# Designing an antibody against the Rpn1302 Pru domain

The target was the Pru domain of the proteasomal ubiquitin receptor ADRM1 homolog Rpn1302 from Schizosaccharomyces pombe: RGKYGLVSVKAGKLQRKPGTNILQADHRKGVIYMQMASDELLHFYWKERARVSREVEDDYIIFPEEAEFIKIDECTTGRVYALKFKSSSQIHFYWMQEYSDEKDKETASLINQLIADP

The starting antibody Fv, with heavy (HC) and light (LC) chains each numbered sequentially: VH: QVQLVQSGAEVKKPGSSVKVSCKASGYPFNLYTISWVRQAPGQGLEWIGGIDPKKGNTNYNAKFQGRVTITVDKSTTTAYMELSSLRSEDTAVYFCARYASGGFLNLLFVWGQGTTVTVSS VL: DIQMTQSPSSLSASVGDRVTITCKASQSIGTALAWYQQKPGKAPKFLIYAASKLMSGVPDRFSGSGSGTDFTLTISSLQPEDFATYFCQQYDSLPITFGQGTKLEIK

The two are predicted to dock like this:
Amino acid sequence: RGKYGLVSVKAGKLQRKPGTNILQADHRKGVIYMQMASDELLHFYWKERARVSREVEDDYIIFPEEAEFIKIDECTTGRVYALKFKSSSQIHFYWMQEYSDEKDKETASLINQLIADP
Amino acid sequence: QVQLVQSGAEVKKPGSSVKVSCKASGYPFNLYTISWVRQAPGQGLEWIGGIDPKKGNTNYNAKFQGRVTITVDKSTTTAYMELSSLRSEDTAVYFCARYASGGFLNLLFVWGQGTTVTVSS
Amino acid sequence: DIQMTQSPSSLSASVGDRVTITCKASQSIGTALAWYQQKPGKAPKFLIYAASKLMSGVPDRFSGSGSGTDFTLTISSLQPEDFATYFCQQYDSLPITFGQGTKLEIK
């Protein structure tokens, strides 16, 4: 799926347990990828990797400088990152699923570069 | 490419109901909240409510709670807004609008052309 | 609910003038403010998000500023196509609320 994306990384989703600060993994194998779509805007997608369909589960339009993709250091058990929108309280949590964590920081840096200047 | 196309103008009597449609195209319909906003003649914009097409969850402005029902038909990628117990002050142009993000960024990015509803007494 | 108070309600100006429209929120909304342009019989057109950031394709004579409760839309040199009604919208929280609008008319 990388041939159609500006960035692509294997990642699953996490959900905040209602009424707590605890994050619970969605155990599905997924992928984040980003594209400039036909609307000339940057899109941040998530989909399950096992699905044959090109249909994405999440599609977030990100305006320049509107969000950041940040490591959640408080989650010591994993490679947890958040997509956090700057002008609202919207936040989405992910855990990296690539075989090795060696490129996690580089990937997050690329995501943030795209958000700043697509 | 992204379009919201609304149904035509309506003339209604007080006490009746109106149902306005909003046909969406050019984007993954289930991933974006659709809201309804109205504008009375010479007046400002008033948010009525919105619907998450994937989950079917609605949020309504308290002013309209009890009189408005917002629904979607996923198979036709069409949203509907039904307003009941119409009064003369409900005369307005009704717009559907899609949020800018697949999340809950409450920014209304794409708008339909508007549907004029006239309630004559 | 967050009330948005916009001023002035109407404004007459000439081509080439610099105009300023203000919008005040009843409580802090950070920078969660958008500006729209609306021409008669048409849907609003999205101009500015995050108080100050222009959408692609919006002329750079439009600018926005502010944070917290006080926000400003400025058009630095009016063009004939700029005569319209302008609205602010807060998007910090539901319910979505708008300023009442500023009608910008040709003098």
């Amino acid at each position: 799926r990388g041939k159609y994306g500006l960035v692509s990384v294997k990642a699953g989703k996490l959900q905040r347990k209602p009424g707590t600060n605890i994050l619970q993994a969605d155990h599905r194998k997924g992928v984040i990828y980003m594209q400039m779509a036909s609307d000339e805007l940057l899109h941040f997608y998530w989909k399950e990797r096992a699905r044959v369909s090109r249909e994405v589960e999440d599609d977030y339009i990100i305006f320049p400088e509107e969000a950041e993709f940040i490591k959640i250091d408080e989650c010591t058990t994993g490679r947890v990152y958040a997509l956090k929108f700057k002008s609202s309280s919207q936040i989405h949590f992910y855990w990296m699923q690539e075989y090795s964590d060696e490129k996690d920081k580089e990937t997050a840096s690329l995501i943030n570069q795209l958000i700043a200047d697509p | 490419q992204v379009q919201l196309v609304q149904s035509g103008a309506e003339v209604k009597k007080p006490g009746s109901s109106v149902k306005v449609s909003c046909k969406a195209s050019g984007y993954p319909f289930n991933l974006y909240t659709i809201s309804w906003v109205r504008q009375a003649p010479g007046q400002g914009l008033e948010w009525i409510g919105g619907i998450d097409p994937k989950k079917g969850n609605t949020n309504y402005n308290a002013k309209f709670q009890g009189r408005v029902t917002i629904t979607v038909d996923k198979s036709t990628t069409t949203a509907y807004m039904e307003l009941s117990s119409l009064r003369s002050e409900d005369t307005a142009v009704y717009f559907c609008a899609r949020y800018a993000s697949g999340g809950f960024l409450n920014l209304l990015f794409v708008w339909g052309q508007g549907t004029t509803v006239t309630v004559s007494s | 609910d967050i009330q948005m108070t916009q001023s002035p309600s109407s404004l007459s100006a000439s081509v080439g003038d610099r105009v300023t429209i203000t919008c005040k929120a009843s409580q802090s909304i950070g920078t969660a403010l958008a500006w729209y342009q609306q021409k008669p019989g048409k849907a609003p057109k999205f101009l500015i998000y995050a108080a100050s950031k222009l959408m692609s394709g919006v002329p750079d004579r439009f600018s926005g500023s502010g944070s917290g409760t006080d926000f400003t839309l400025t058009i630095s040199s009016l063009q004939p196509e700029d005569f319209a009604t302008y609205f602010c919208q807060q998007y910090d929280s539901l319910p979505i609320t708008f300023g009442q609008g500023t009608k910008l008319e040709i003098k």

All structures and effects on binding described here came from computational prediction, not from experiments.

## The heavy-chain loops and neighbouring light chain

Design 1 combined HC Y32Q and LC A32R. HC Tyr32 had hydrogen-bonded to target Asp59 and rested against it and Ile61, while LC Ala32 had no stable partner. In this variant, the predicted interaction was preserved. The glutamine bonded to the target's Asp59 backbone and the arginine reached its Ser87, suggesting that the tyrosine ring was replaceable. The starting design was kept.

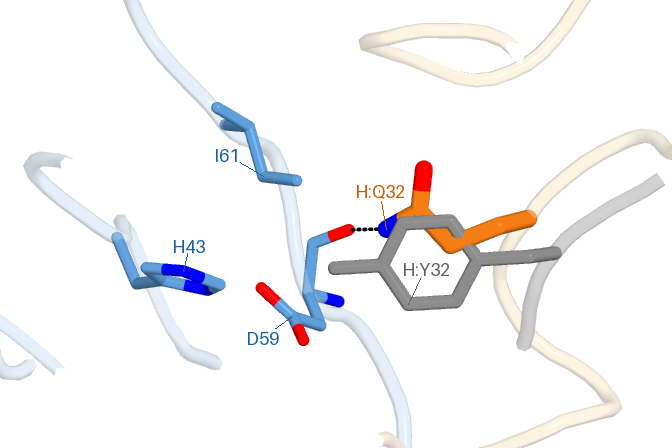
HC Y32Q beside target His43, Asp59 and Ile61, with the old side chain gray, the new one orange and target residues blue. Only one of the repeated predictions is pictured each time, with dashes for its possible hydrogen bonds; a bond that most other predictions lack is treated as absent in the text.

Design 2 paired HC L31K and A100I. The leucine had lain along target Val56 to Asp59, and the alanine against target Phe63. This mutant looked like a step backward in the predictions. It could not be placed reliably, so no contacts explained the loss.

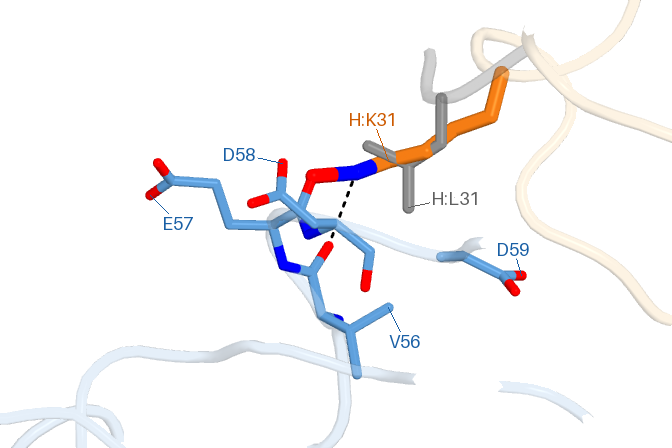
HC L31K beside target Val56, Glu57, Asp58 and Asp59.

Design 3 introduced HC G102A and F104V in CDR-H3, where the glycine had grazed target Asp59 to Ile61, and the phenylalanine target Gln90. Relative to the best design so far, these substitutions made a poorer predicted binder. Its position was uncertain, but the loop may have needed glycine's flexibility or the aromatic ring.

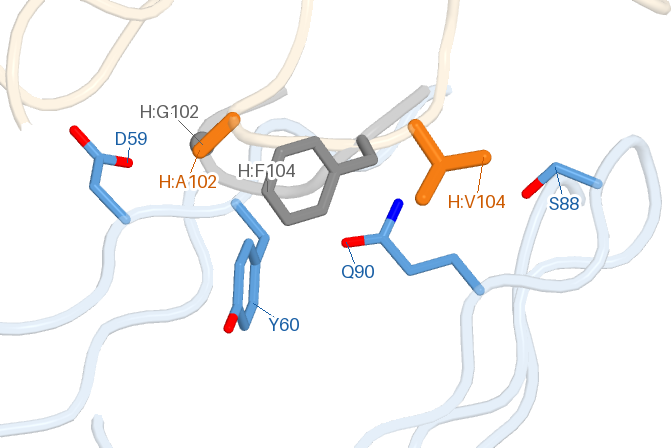
HC G102A and F104V near target Asp59, Tyr60, Ser88 and Gln90.

Design 4 carried HC L31T, Y32S, K54N and G103H. The first two positions had covered target Val56 to Asp59 and Ile61, and the others had brushed target Glu57 and Gln90. Together, the changes seemed not to matter for predicted binding. The smaller CDR-H1 residues covered less, perhaps offset by HC Pro28 meeting target Val56 and HC Ser101 meeting target Tyr60 and Phe85.

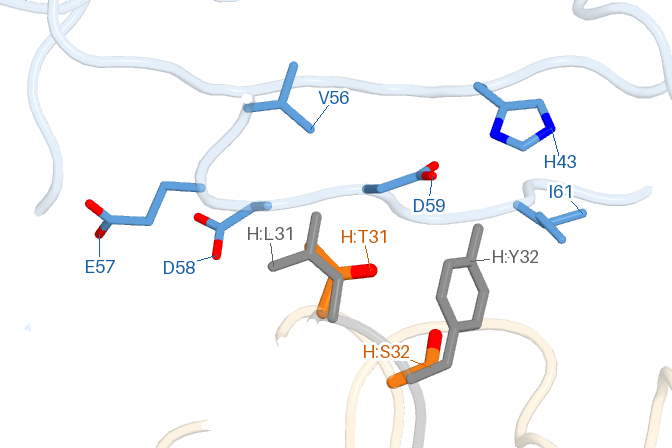
HC L31T and Y32S near target Val56 to Asp59 and Ile61.

Design 5 joined HC L31K, G103I and F104T with LC Y49D. HC Leu31 had lined target Val56 to Asp59, and both CDR-H3 residues had skimmed target Gln90. LC Tyr49 had pressed on the target's Phe63 and bonded to its Pro64 backbone. The variant was predicted to perform far worse than the best design so far. No dependable arrangement emerged, though placing a charge beside hydrophobic target Phe63 was one plausible cost.

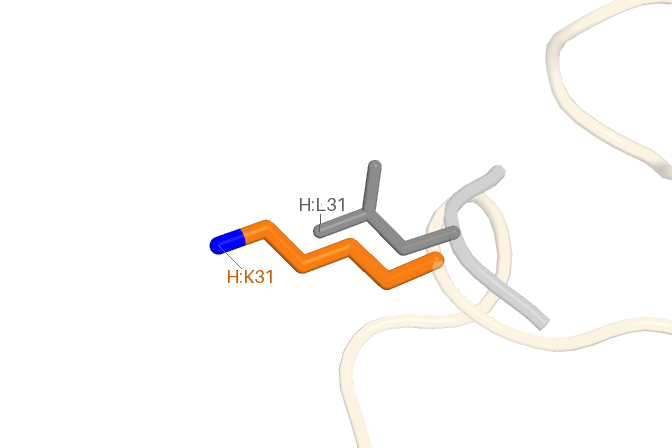
HC L31K, with the old binder overlaid on the new pose and no target residue close enough to draw.

Design 6 made HC A100M and LC M55V, both at residues touching target Phe63. The modelled interaction was weakened, and the binding geometry was unresolved. As in design 2, a larger side chain at HC 100 may have crowded that ring, although neither design isolated the change.

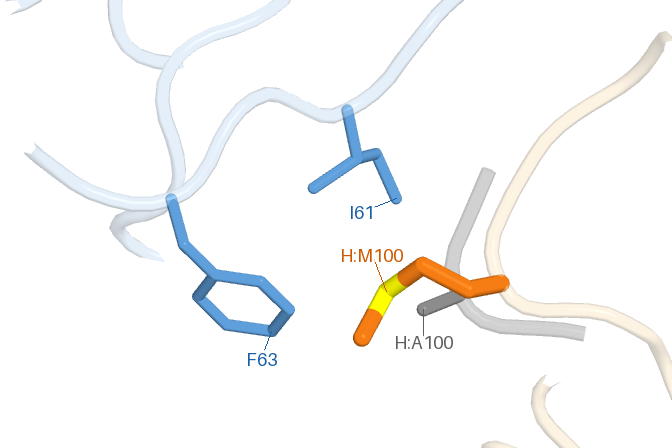
HC A100M beside target Ile61 and Phe63.

Design 7 combined HC P28T, Y32Q and S101Q with LC A32S. Of the old residues, only HC Tyr32 had made firm contact, with target Asp59 and Ile61. In the predictions, this mutant looked like a wash. The binder shifted: HC Thr28 met target Asp39, HC Phe29 target Glu55 and Val56, and HC Gln101 target Phe85. HC Gln32 bonded to target Asp59, and LC Ser32 to the target's Ser87 backbone. HC Leu31 left target Glu57 to Asp59, possibly cancelling these gains. The starting design remained the best so far.

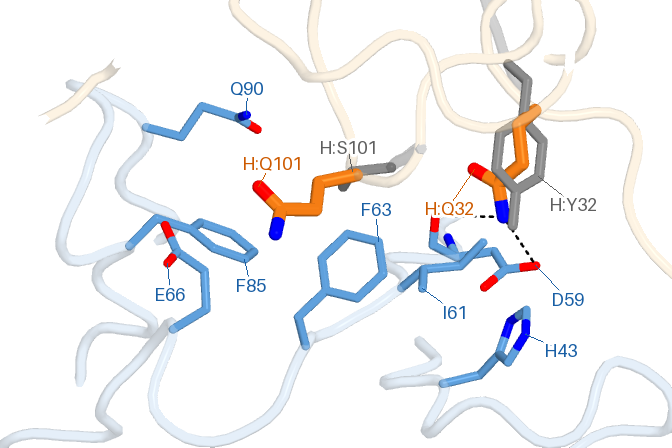
HC Y32Q and S101Q near target Asp59, Ile61, Phe63 and Phe85.

## CDR-H2 and the acidic strand

Design 8 made only HC K54R, at a lysine that had just reached target Glu57. The substitution made the antibody a better predicted binder and was carried forward. Arginine hydrogen-bonded to that glutamate's backbone, probably helped by its longer reach and its guanidinium group.

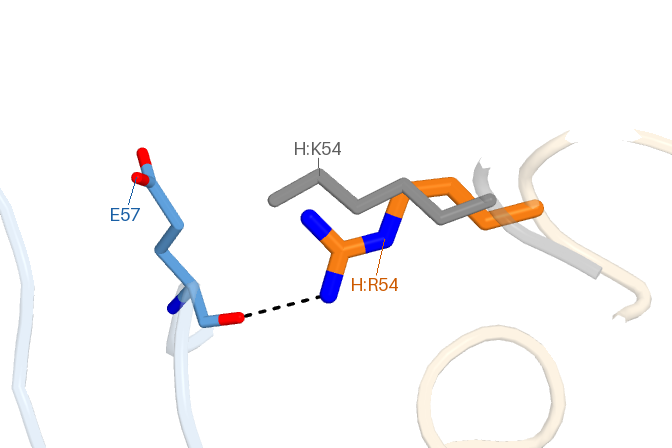
HC K54R beside target Glu57.

## Around target Leu41, Phe63 and Ser87

Design 9 paired HC F109L with LC A32S. The phenylalanine had rested on target Leu41 and Phe63, and the alanine had no lasting contact. The pair seemed to hurt predicted binding, with no trustworthy structure to show why.

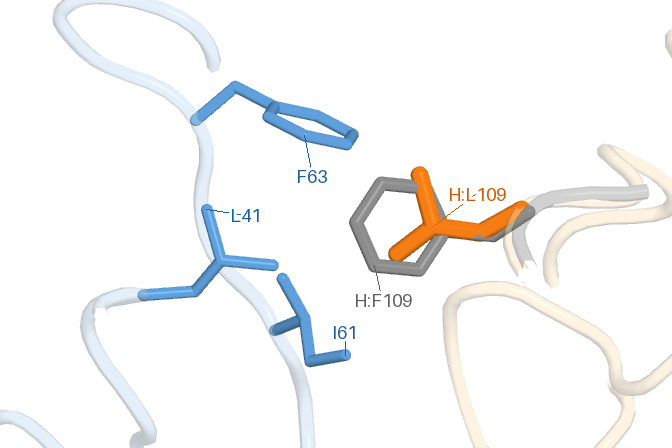
HC F109L near target Leu41, Ile61 and Phe63.

Design 10 carried HC Y32H, N57K, L105D and F109L. The tyrosine had bonded to target Asp59, the asparagine had no regular partner, the leucine had grazed target Gln90, and the phenylalanine had covered target Leu41 and Phe63. This variant was predicted to outperform the best design so far, and all four substitutions were kept.

HC His32 held the bond to target Asp59 and also touched target Ile61. HC Asp105 hydrogen-bonded to target Gln90, as a leucine side chain cannot. HC Leu109 retained only target Leu41, and HC Lys57 stayed unengaged. Elsewhere, HC Arg98 formed a salt bridge with target Asp39, the HC Val2 backbone bonded to target Ser38, and HC Ser101 traded its earlier bonds for backbone pairing with target Ile61. A better polar fit may explain the gain, but no single substitution could be credited.

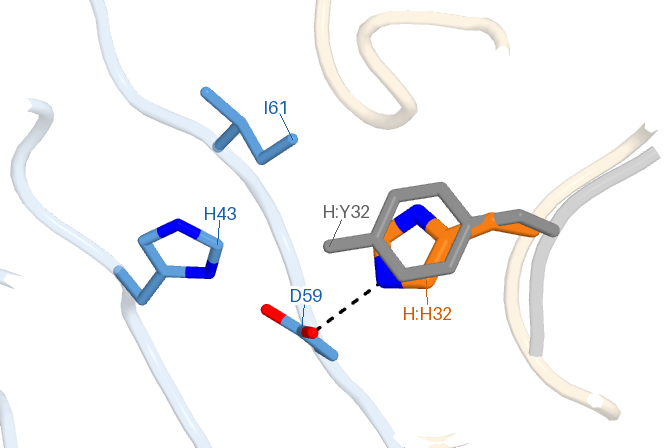
HC Y32H beside target His43, Asp59 and Ile61.

Design 11 made LC A50Y, where alanine had lightly touched target Glu66. The computed interaction was weakened. Tyrosine bonded to target Glu66 and Ser87, but HC Phe104 lost target Ser87, HC Asp105 lost target Gln90, and LC Phe46 lost target Phe63. The bulky ring apparently gained its contacts at its neighbours' expense.

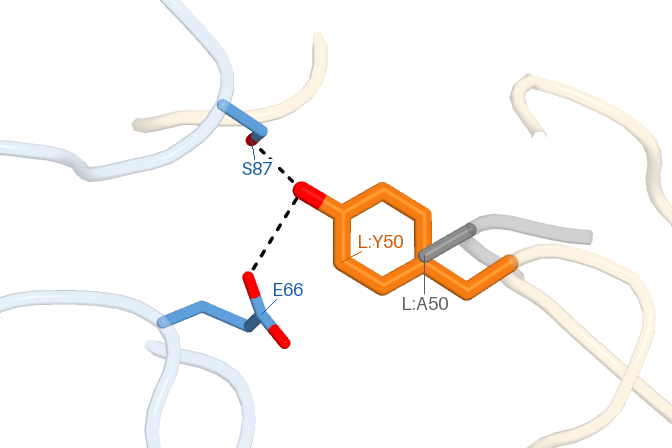
LC A50Y beside target Glu66 and Ser87.

Design 12 joined HC P28N and D105Q with LC Y49V and M55H. On the target, the proline had touched Val56 and Asp59, the aspartate Gln90, the tyrosine Phe63 and Glu66, and the methionine Leu41 and Phe63. As modelled, the mutant looked like a step backward. HC Asn28 bonded to target Glu55 instead, HC Gln105 lost the hydrogen bond, LC Val49 kept only target Phe63, and LC His55 only target Leu41. Thinner packing on this hydrophobic patch may have contributed.

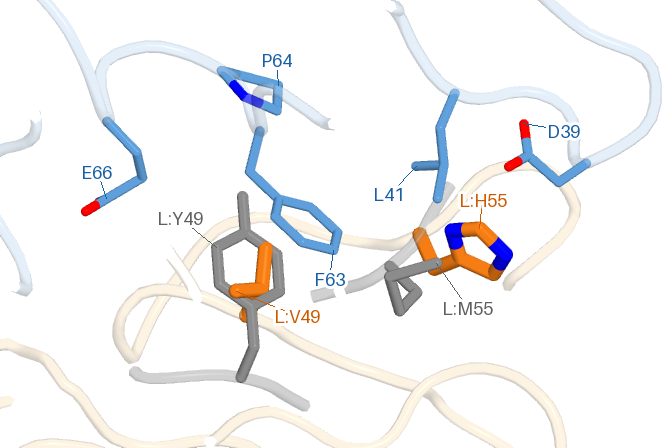
LC Y49V and M55H near target Leu41, Phe63, Pro64 and Glu66.

## The edge along target Glu55 to Asp59

Design 13 made the reversal HC R54K, removing the arginine bonded to the target's Glu57 backbone. This gave a predicted binder about equivalent to design 10, which stayed the best so far. Lysine only brushed that glutamate, and HC Asp105 lost its bond to target Gln90, so neither bond appeared essential in this background.

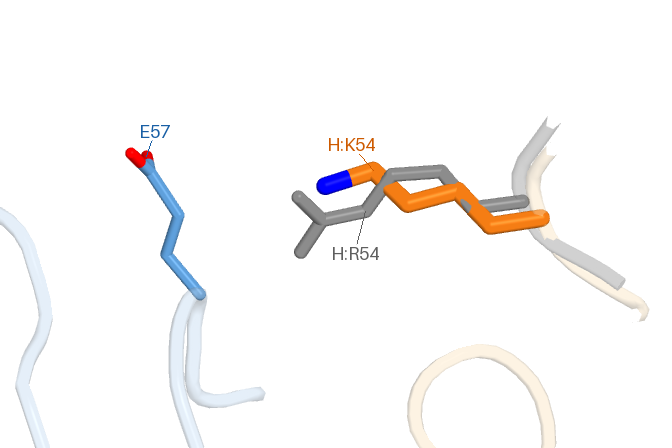
HC R54K beside target Glu57.

Design 14 made HC P28H, at the proline resting on target Val56 and Asp59. It seemed not to matter for predicted binding and was not kept. Histidine held on to target Val56, while new contacts, including a salt bridge from LC Lys53 to target Glu65, may have balanced small losses.

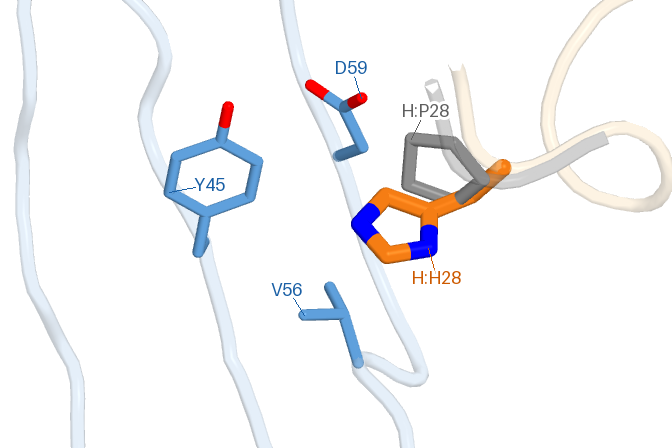
HC P28H near target Tyr45, Val56 and Asp59.

Design 15 replaced the same proline through HC P28T. This variant was predicted to perform worse than the best design so far. Threonine lay against target Glu55 instead of Val56, and the bridge from HC Arg98 to target Asp39 disappeared. Either loss could have mattered. Design 7 had tolerated this substitution, perhaps because HC Phe29 covered target Val56 there.

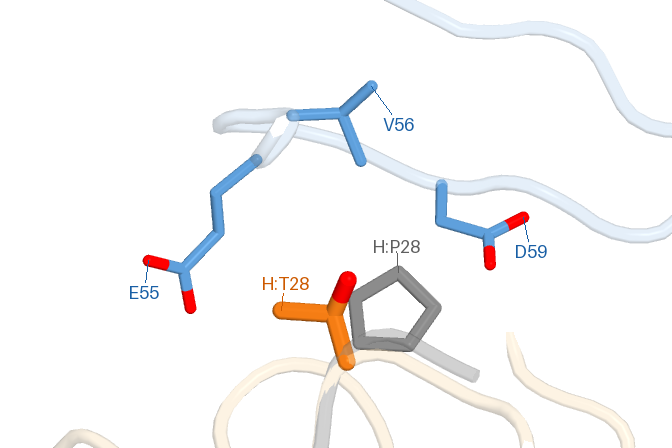
HC P28T near target Glu55, Val56 and Asp59.

Design 16 paired HC D52F and R54K. The aspartate had no persistent target contact, and the arginine had bonded to the target's Glu57 backbone. The predicted interaction was slightly strengthened, and both substitutions were kept. Phenylalanine found no steady partner and lysine merely grazed target Glu57, leaving the gain unexplained, although comparison with design 13 pointed to D52F.

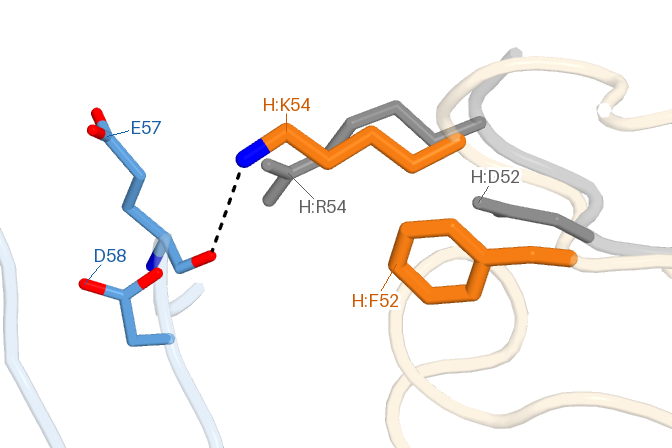
HC D52F and R54K near target Glu57 and Asp58.

## The whole interface

Design 16 was the best overall: VH: QVQLVQSGAEVKKPGSSVKVSCKASGYPFNLHTISWVRQAPGQGLEWIGGIFPKKGKTNYNAKFQGRVTITVDKSTTTAYMELSSLRSEDTAVYFCARYASGGFDNLLLVWGQGTTVTVSS VL: DIQMTQSPSSLSASVGDRVTITCKASQSIGTALAWYQQKPGKAPKFLIYAASKLMSGVPDRFSGSGSGTDFTLTISSLQPEDFATYFCQQYDSLPITFGQGTKLEIK

It differed from the start by HC Y32H, D52F, N57K, L105D and F109L. It was predicted to bind far better, with moderate confidence in the modelled interface.

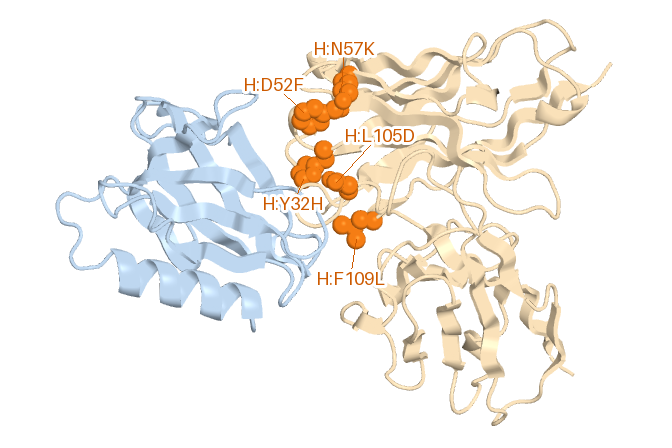
The final complex, with the target pale blue, the binder pale orange and side chains that differ from the start as orange spheres.

The predictions favored hydrophobic cover over target Leu41 and Phe63, supplied by a small HC Ala100, aromatic HC Phe104, LC Phe46 and LC Tyr49, and nonpolar HC Leu109 and LC Met55. Along target Val56 to Ile61, they favored packing by HC Pro28 and Leu31, a hydrogen-bonding side chain at HC 32, and backbone pairing from CDR-H3. Polar partners completed the rim: HC Arg98 for target Asp39, HC Asp105 for target Gln90, and LC Lys53 for target Glu66.

The clearest things to avoid in the improved binder were tyrosine at LC 50 and threonine at HC 28, each unfavorable alone. More tentatively, because they were tried only in combinations, the predictions disfavored lysine at HC 31, larger residues at HC 100 or 102, and replacement of HC Phe104, LC Tyr49 or LC Met55.